# Reshaping a helical minibinder against a Dabb barrel protein

The target was Dabb, a stress responsive alpha-beta barrel domain protein from Aquitalea, and the starting design was a 78-residue minibinder with four helices. Every structure and binding effect described here was computed rather than measured.

Target sequence: MLQHSVLIRFLPAATAEDIARISQHLASLSRQIPDILTLGGGPDVSPDVSPEGLQHGFTHGWLVQFVDAAARDAYLIHPAYQACVATLKPFVDDVLVCDFAVN

Starting design: GEEELIAATREFMMEFYPLFARKAKNPELARSVREQFERIFRDAGPEYFRAQLEEFRRNPSIMRLVREVAERRRARAQ

Predicted complex (target, then binder):
């Protein structure tokens, strides 16, 4: 199993409404892309448990699980994902993508 | 050196995974994430973290964070 893990830092100009709309688009991908085993994400719910030194403005995270790397690769080229990225891109300052092989 | 970065990669991942657990609004997903990382930290050897470092080298933002961890490790070792 492969865990596709993304942390998102939004540009200062991104409004709460922009971020909420983007989050709804991301959440809808599980319905549109059959290779997704599990999908979830959103803002930090408790800042008092955040490790010091790693925040750097990455206030949002996104987690997607796949059976293997081939399923992840199919997701990354899927039209629904690409459309979602196009909507997200103007509001994003940086992303951290960490993919983990898990047993 | 390389061995220092491999150790820093492991420590970075130990600091990194709770950020995802907090962001997973689905309790079942949060539990799955926690269990998966705990298995990795318990069972994986240096070869696993070497492979992760090679993936991380493709991402300058991740490597900046890994190097910050390496710096903290050096400070603790003095």
């Amino acid at each position: 199993m492969l865990q596709h893990s993304v942390l998102i830092r939004f540009l200062p100009a991104a409004t709460a409404e922009d971020i909420a709309r983007i989050s709804q688009h991301l959440a809808s991908l599980s319905r549109q892309i059959p290779d997704i085993l599990t999908l979830g994400g959103g803002p930090d719910v408790s800042p008092d448990v955040s490790p010091e030194g790693l925040q750097h403005g990455f206030t949002h995270g996104w987690l997607v699980q796949f059976v293997d790397a081939a399923a992840r690769d199919a997701y990354l080229i899927h039209p629904a994902y690409q459309a979602c990225v196009a909507t997200l891109k103007p509001f994003v300052d940086d992303v951290l993508v960490c993919d983990f092989a898990v047993n | 050196g390389e061995e220092e970065l491999i150790a820093a990669t492991r420590e970075f991942m130990m600091e990194f995974y709770p950020l995802f657990a907090r962001k997973a609004k689905n309790p079942e997903l949060a539990r799955s994430v926690r269990e998966q990382f705990e298995r990795i930290f318990r069972d994986a050897g240096p070869e696993y973290f070497r492979a992760q470092l090679e993936e991380f080298r493709r991402n300058p933002s991740i490597m900046r964070l890994v190097r910050e961890v390496a710096e903290r490790r050096r400070a603790r070792a003095q």

The binder lay across the target's beta strands. Its first helix set F12, M13, F16 and F20 against a largely hydrophobic surface that included target L7, L63, C98 and F100, while binder R22 and K23 formed salt bridges with target D44. The second helix reached target T38, Q65 and V102. From the third, Y48 and Q52 hydrogen bonded to the target backbone at A101 and D99, and the fourth rested by target D94 and L96.

Each design below was made from, and compared with, the best one so far, called the parent. All changes were to the binder.

## L19M and R64I

Carrying L19M and R64I, the design was predicted to bind about as well as the parent. In helix 1, M19 settled against target L7 and L54, which the leucine had only grazed. In helix 4, I64 removed a positive charge from near target R9 but made no lasting contact. Both looked helpful, so the contacts did not explain the lack of gain. Neither was kept.

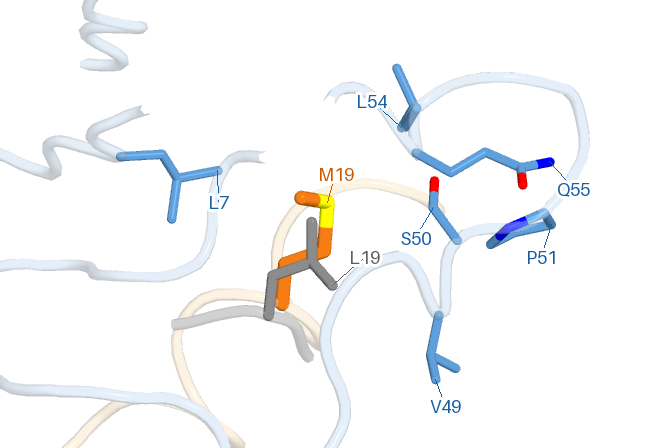
L19M near target L7, L54 and Q55, with the old side chain in gray, the new one in orange and target residues in blue. Throughout, dashed lines are the polar contacts of just the one model drawn; only those that persist from model to model count as bonds in the text.

## K23F

Variant K23F behaved as an improved binder in the predictions. The lysine in helix 1 had lain along target L7, T59, H60 and G61 while pairing with target D44. Phenylalanine gave up D44 but held the rest, and binder F16 and R22 gained contacts with target L54 and S46, respectively. Glycine leaves a strand's surface exposed, so a hydrophobic cover over G61 may have been worth more than the salt bridge. This design became the parent.

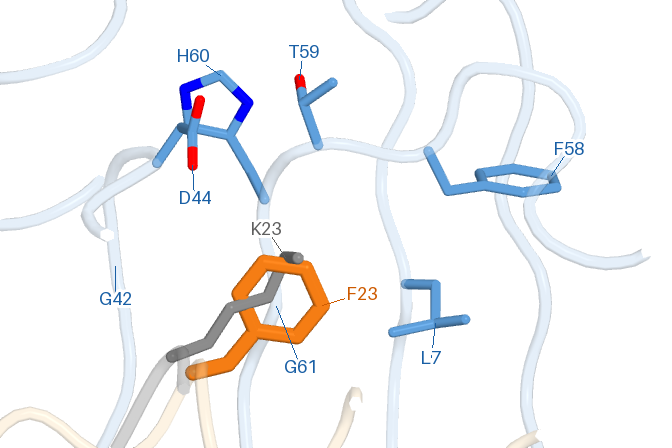
K23F among target L7, D44, T59, H60 and G61.

## F16H, R39E and L65F

With F16H, R39E and L65F, the binder was expected to associate as readily as the parent. The more polar H16 kept target L54 but lost L7 and L96. In helix 4, F65 held target L96 and traded L54 for H56, while E39 in helix 2 skimmed target N103 as the arginine had. Binder F12 also left target C98. The rearrangement brought no clear benefit, and the parent stayed.

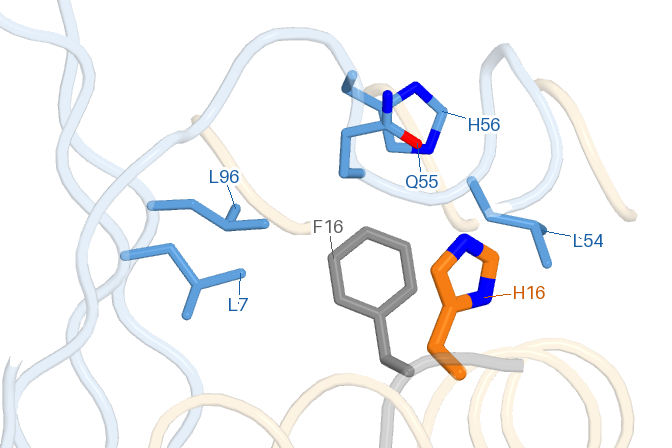
F16H beside target L7, L54 and L96.

## V33N and Y48W

Per the model, V33N with Y48W probably impaired recognition of the target severely. V33 in helix 2 had only brushed target Q3 and L63, while Y48 in helix 3 had leaned on target A101 and hydrogen bonded to its backbone. The variant could not be placed reliably, so its contacts were unknown. Losing the tyrosine hydroxyl may have mattered, or asparagine may have unsettled helix 2. Both changes were dropped.

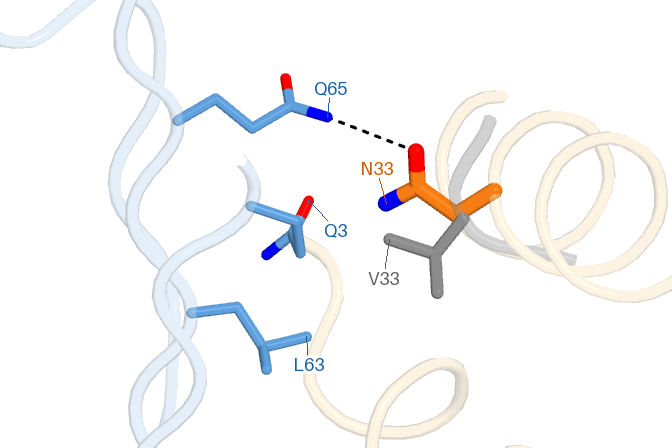
V33N with target Q3, L63 and Q65.

## E15N, N59H and R72N

Carrying E15N, N59H and R72N, the design was predicted to be a weaker binder than the parent. N59, in the loop before helix 4, had hydrogen bonded to the backbone of target V97, whereas histidine merely rested against that residue. Position 15 still touched target L54, and position 72 lost only glancing contacts. The missing hydrogen bond was a plausible cause, though it was not tested alone, and the parent was retained.

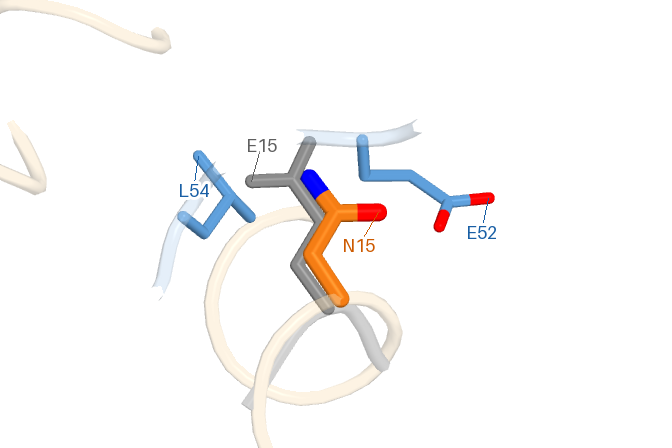
E15N next to target E52 and L54.

## F37Y

Variant F37Y was modelled as a poorer binder. In helix 2, both the old and new rings lay against target F100, so the contacts did not explain the loss. One possibility is that the added hydroxyl was shielded from water without finding a hydrogen bond partner. F37 stayed.

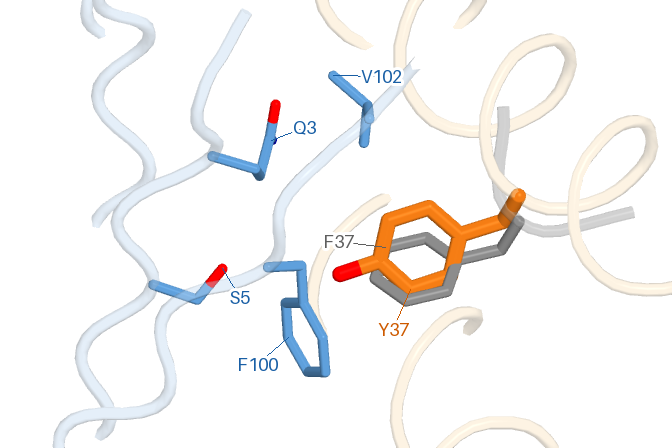
F37Y near target Q3, S5, F100 and V102.

## S61K

The S61K variant was predicted to associate more readily than the parent. In the parent, this helix 4 serine made only slight contact with target L96. Lysine lay along L96, formed a salt bridge with target D94 and hydrogen bonded to the backbone of target V95, although binder F16 slipped off target L54. A long hydrocarbon stem with a charged tip seemed well matched to a leucine beside an aspartate. K61 was carried forward.

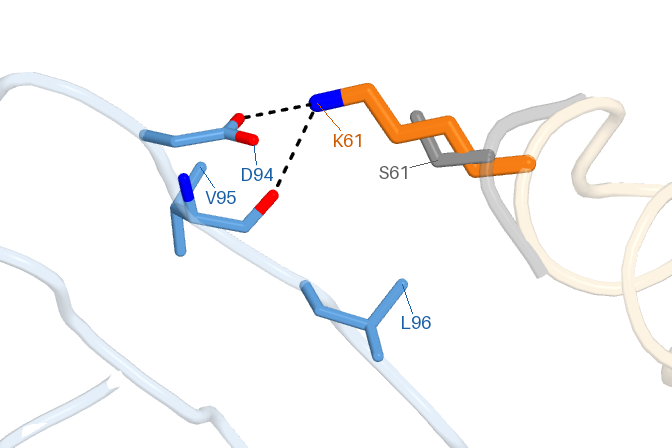
S61K alongside target D94, V95 and L96.

## F12I, F20V and F23Y

According to the model, F12I, F20V and F23Y together probably impaired recognition. I12 lost the hold on target C98. F20 had spanned target S5, L7, L63, C98 and F100, but valine reached only L63. Y23 kept most of its neighbors, with a hydrogen bond to the target backbone at F58 in place of one at G42. The smaller, beta-branched residues may have left gaps under helix 1, but no single change could be blamed. None was kept.

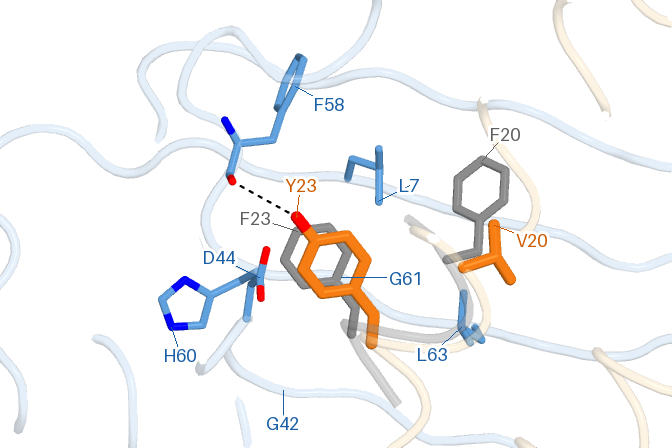
F23Y and F20V with target L7, G42, D44, F58 and L63.

## F23M

Carrying F23M, the design was computed to bind much like the parent. Methionine still covered target L7 and G61 and picked up V45, while giving up the ring's other contacts. Binder R22 lost its salt bridge to target D44, and binder F16 regained target L54. This suggested that position 23 needed hydrophobic character more than an aromatic ring. With no gain, F23 remained.

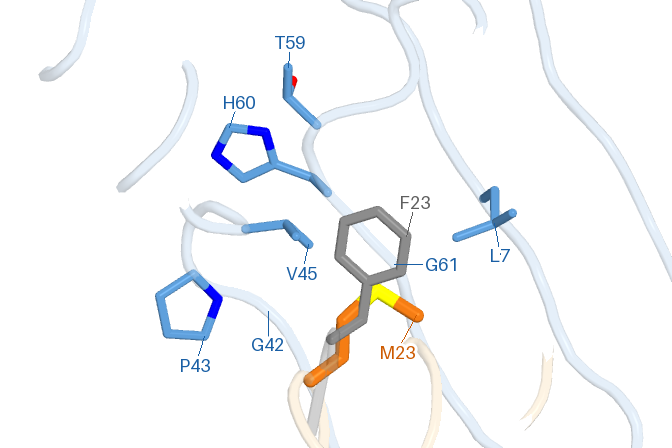
F23M among target L7, V45, H60 and G61.

## I62W

Variant I62W came out of the calculation as a weaker binder. Like the isoleucine in helix 4, tryptophan touched target L96 and C98, and it added contact with V97, including a hydrogen bond to its backbone. However, binder F23 and K61 lost their hydrogen bonds to target G42 and V95. The bulky ring may have nudged the whole binder out of position, outweighing its local gains. It was discarded.

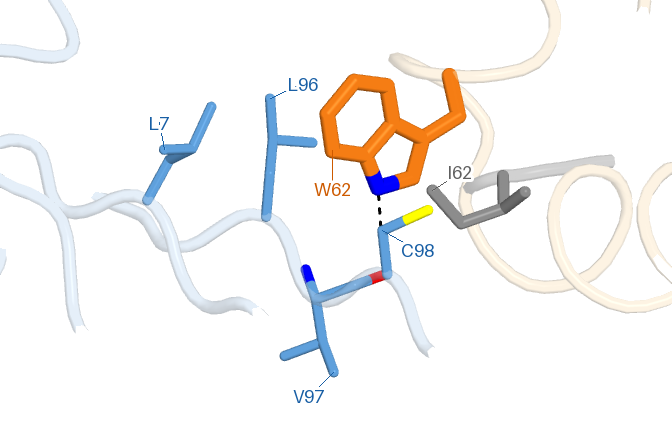
I62W against target L96, V97 and C98.

## K61F

With K61F, the binder was expected to associate less readily than the parent. Phenylalanine touched target F58 and L96 but could not replace the salt bridge to target D94 or the hydrogen bond to V95. Binder F23 also lost its backbone bond to target G42. Together with the serine comparison, this suggested that lysine's charged tip mattered here, and K61 stayed.

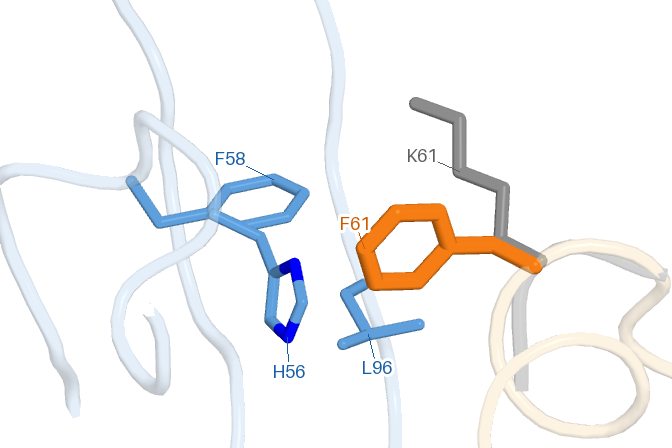
K61F near target H56, F58 and L96, with the old binder laid onto the new pose.

## K61Q and L65E

Per the model, K61Q with L65E probably damaged recognition badly. No dependable bound arrangement emerged, leaving only the parent's contacts to reason from. Glutamine removed the charge that had paired with target D94, and glutamate put a negative charge where binder L65 had met target L96. Either could have loosened helix 4, and neither was carried forward.

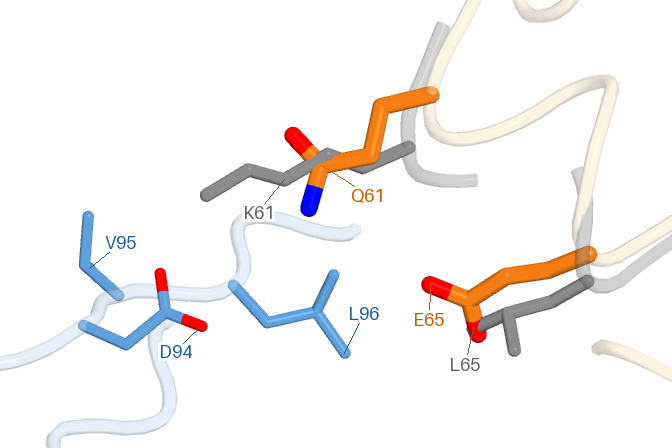
K61Q and L65E by target D94, V95 and L96, with the variant laid onto the parent's pose.

## F20L and I62L

Carrying F20L and I62L, the design was predicted to be a stronger binder than the parent. L20 kept target S5 and F100 but let go of L7, L63 and C98, while L62 met target L96 and C98 just as isoleucine had. The contacts therefore offered no clear explanation. Leucine suits helices well and may have fitted with less strain at either site. Both changes entered the new parent.

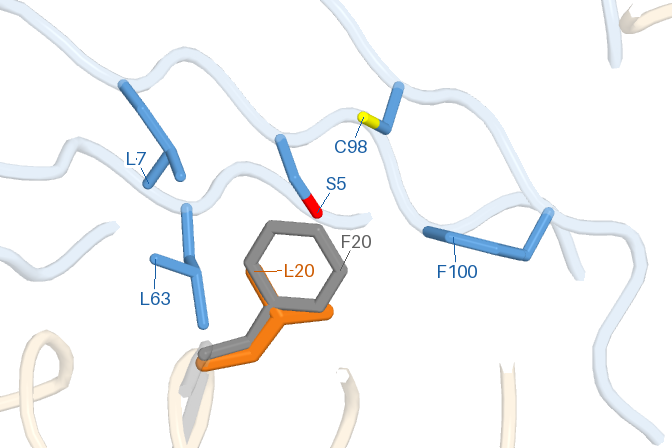
F20L over target S5, L7, L63, C98 and F100.

## A24S and Q36A

The variant with A24S and Q36A behaved as the parent's equal in the predictions. S24 lost a backbone hydrogen bond to target G41, and A36 lost a hydrogen bond to target Q65 while still touching V102. Meanwhile, binder R22 gained hydrogen bonds to the target backbone at V45 and S46. The lost bonds may have been dispensable or offset by the new ones. The parent was unchanged.

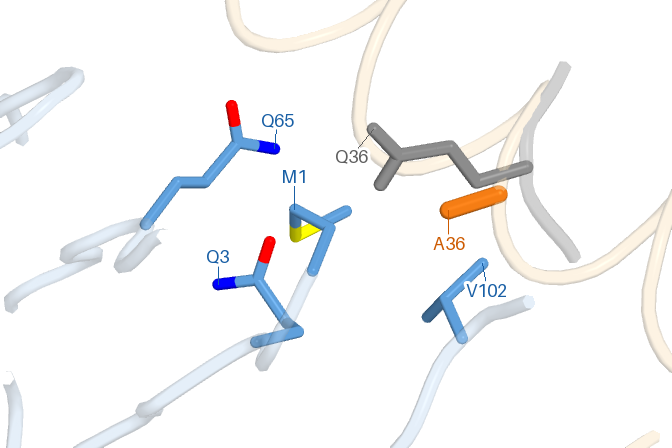
Q36A near target Q3, Q65 and V102.

## R22V, R39L and L65V

With R22V, R39L and L65V, the binder was predicted to associate less readily. V22 gave up the salt bridge to target D44, and neighboring binder F23 lost target P43 and D44. L39 made no lasting contact, and position 65 moved from target H56 to L54. The salt bridge was a suspect, but it had also vanished with F23M at no evident cost, so the wider shifts may have contributed. These changes were set aside.

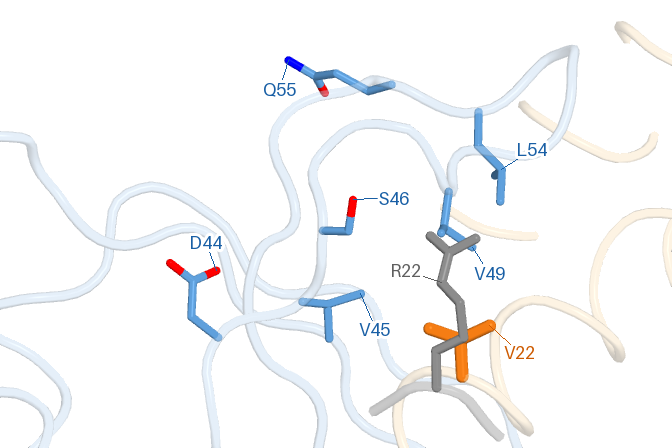
R22V beside target D44, V45, S46 and V49.

## F16M, L29F and L62V

According to the model, F16M, L29F and L62V together probably enhanced recognition. In helix 2, L29 had touched target T38 and G40, and phenylalanine extended that reach to L39, L63 and Q65. M16 kept target L7 and exchanged C98 and F100 for L54, while V62 kept only target C98. Binder F12 and L65 picked up target C98 and L96, respectively. A broad ring over another exposed glycine was an appealing explanation, but the credit belonged to the set, and all three were kept.

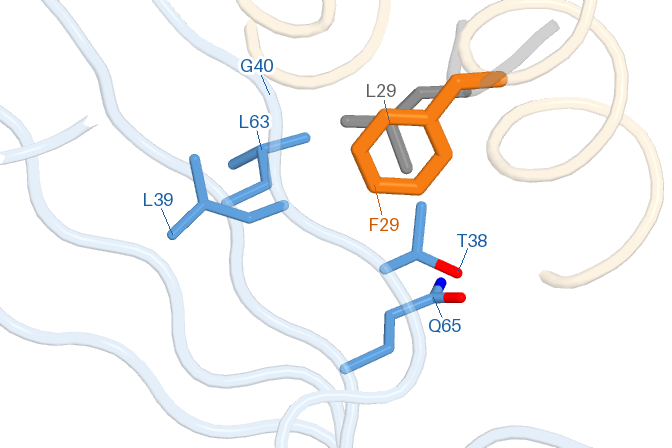
L29F across target T38, L39, G40, L63 and Q65.

## F23L, K25I and R72N

Carrying F23L, K25I and R72N, the design was expected to bind about as well as the parent. L23 still covered target D44, H60 and G61 but lost L7, P43 and T59, and binder L19 moved onto target L7, perhaps compensating. In the binder's loop, I25 touched target G41 as lysine had, while position 72 lost only faint contacts. Position 23 again appeared to tolerate another hydrophobic residue, but the parent stood.

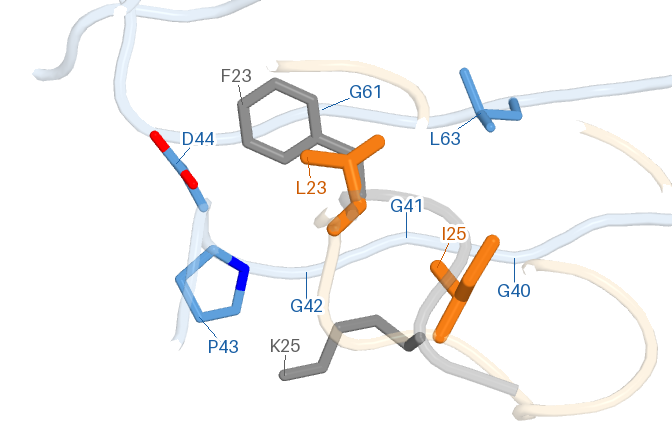
F23L and K25I near target G41, P43, D44 and G61.

## The resulting design

The best design was the one made by F16M, L29F and L62V. Relative to the start it carried F16M, F20L, K23F, L29F, S61K and I62V. It was predicted to bind far better than the starting design, with a confidently modelled interface.

Final design: GEEELIAATREFMMEMYPLLARFAKNPEFARSVREQFERIFRDAGPEYFRAQLEEFRRNPKVMRLVREVAERRRARAQ

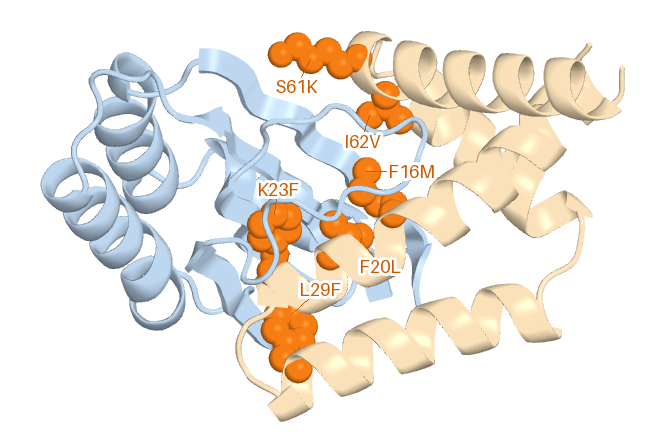
The whole final complex, with the target in pale blue, the binder in pale orange and side chains that differ from the start as orange spheres.

## What this target wants from a binder

The predictions favored a well-fitted hydrophobic face over target L7, L63, L96, C98 and F100, supplied by binder positions 12, 13, 16, 20, 37, 56, 62 and 65. Bigger was not always better. Leucine at 20 and leucine or valine at 62 appeared in improved designs, whereas valine at 20 appeared in a poorer one. Over target G61, binder position 23 favored phenylalanine to lysine, with methionine and leucine apparently serving too. The best design also laid F29 over target G40.

Around that face, the predictions favored polar groups with specific partners, most clearly binder K61 with target D94. The best design also kept binder R22 paired with target D44, and binder Y48, Q52 and N59 hydrogen bonded along the target backbone at A101, D99 and V97.

The predictions argued directly against tyrosine at binder position 37, phenylalanine at 61 and tryptophan at 62. The combinations most worth avoiding were V33N with Y48W and K61Q with L65E, each of which replaced a polar anchor while turning a hydrophobic position polar.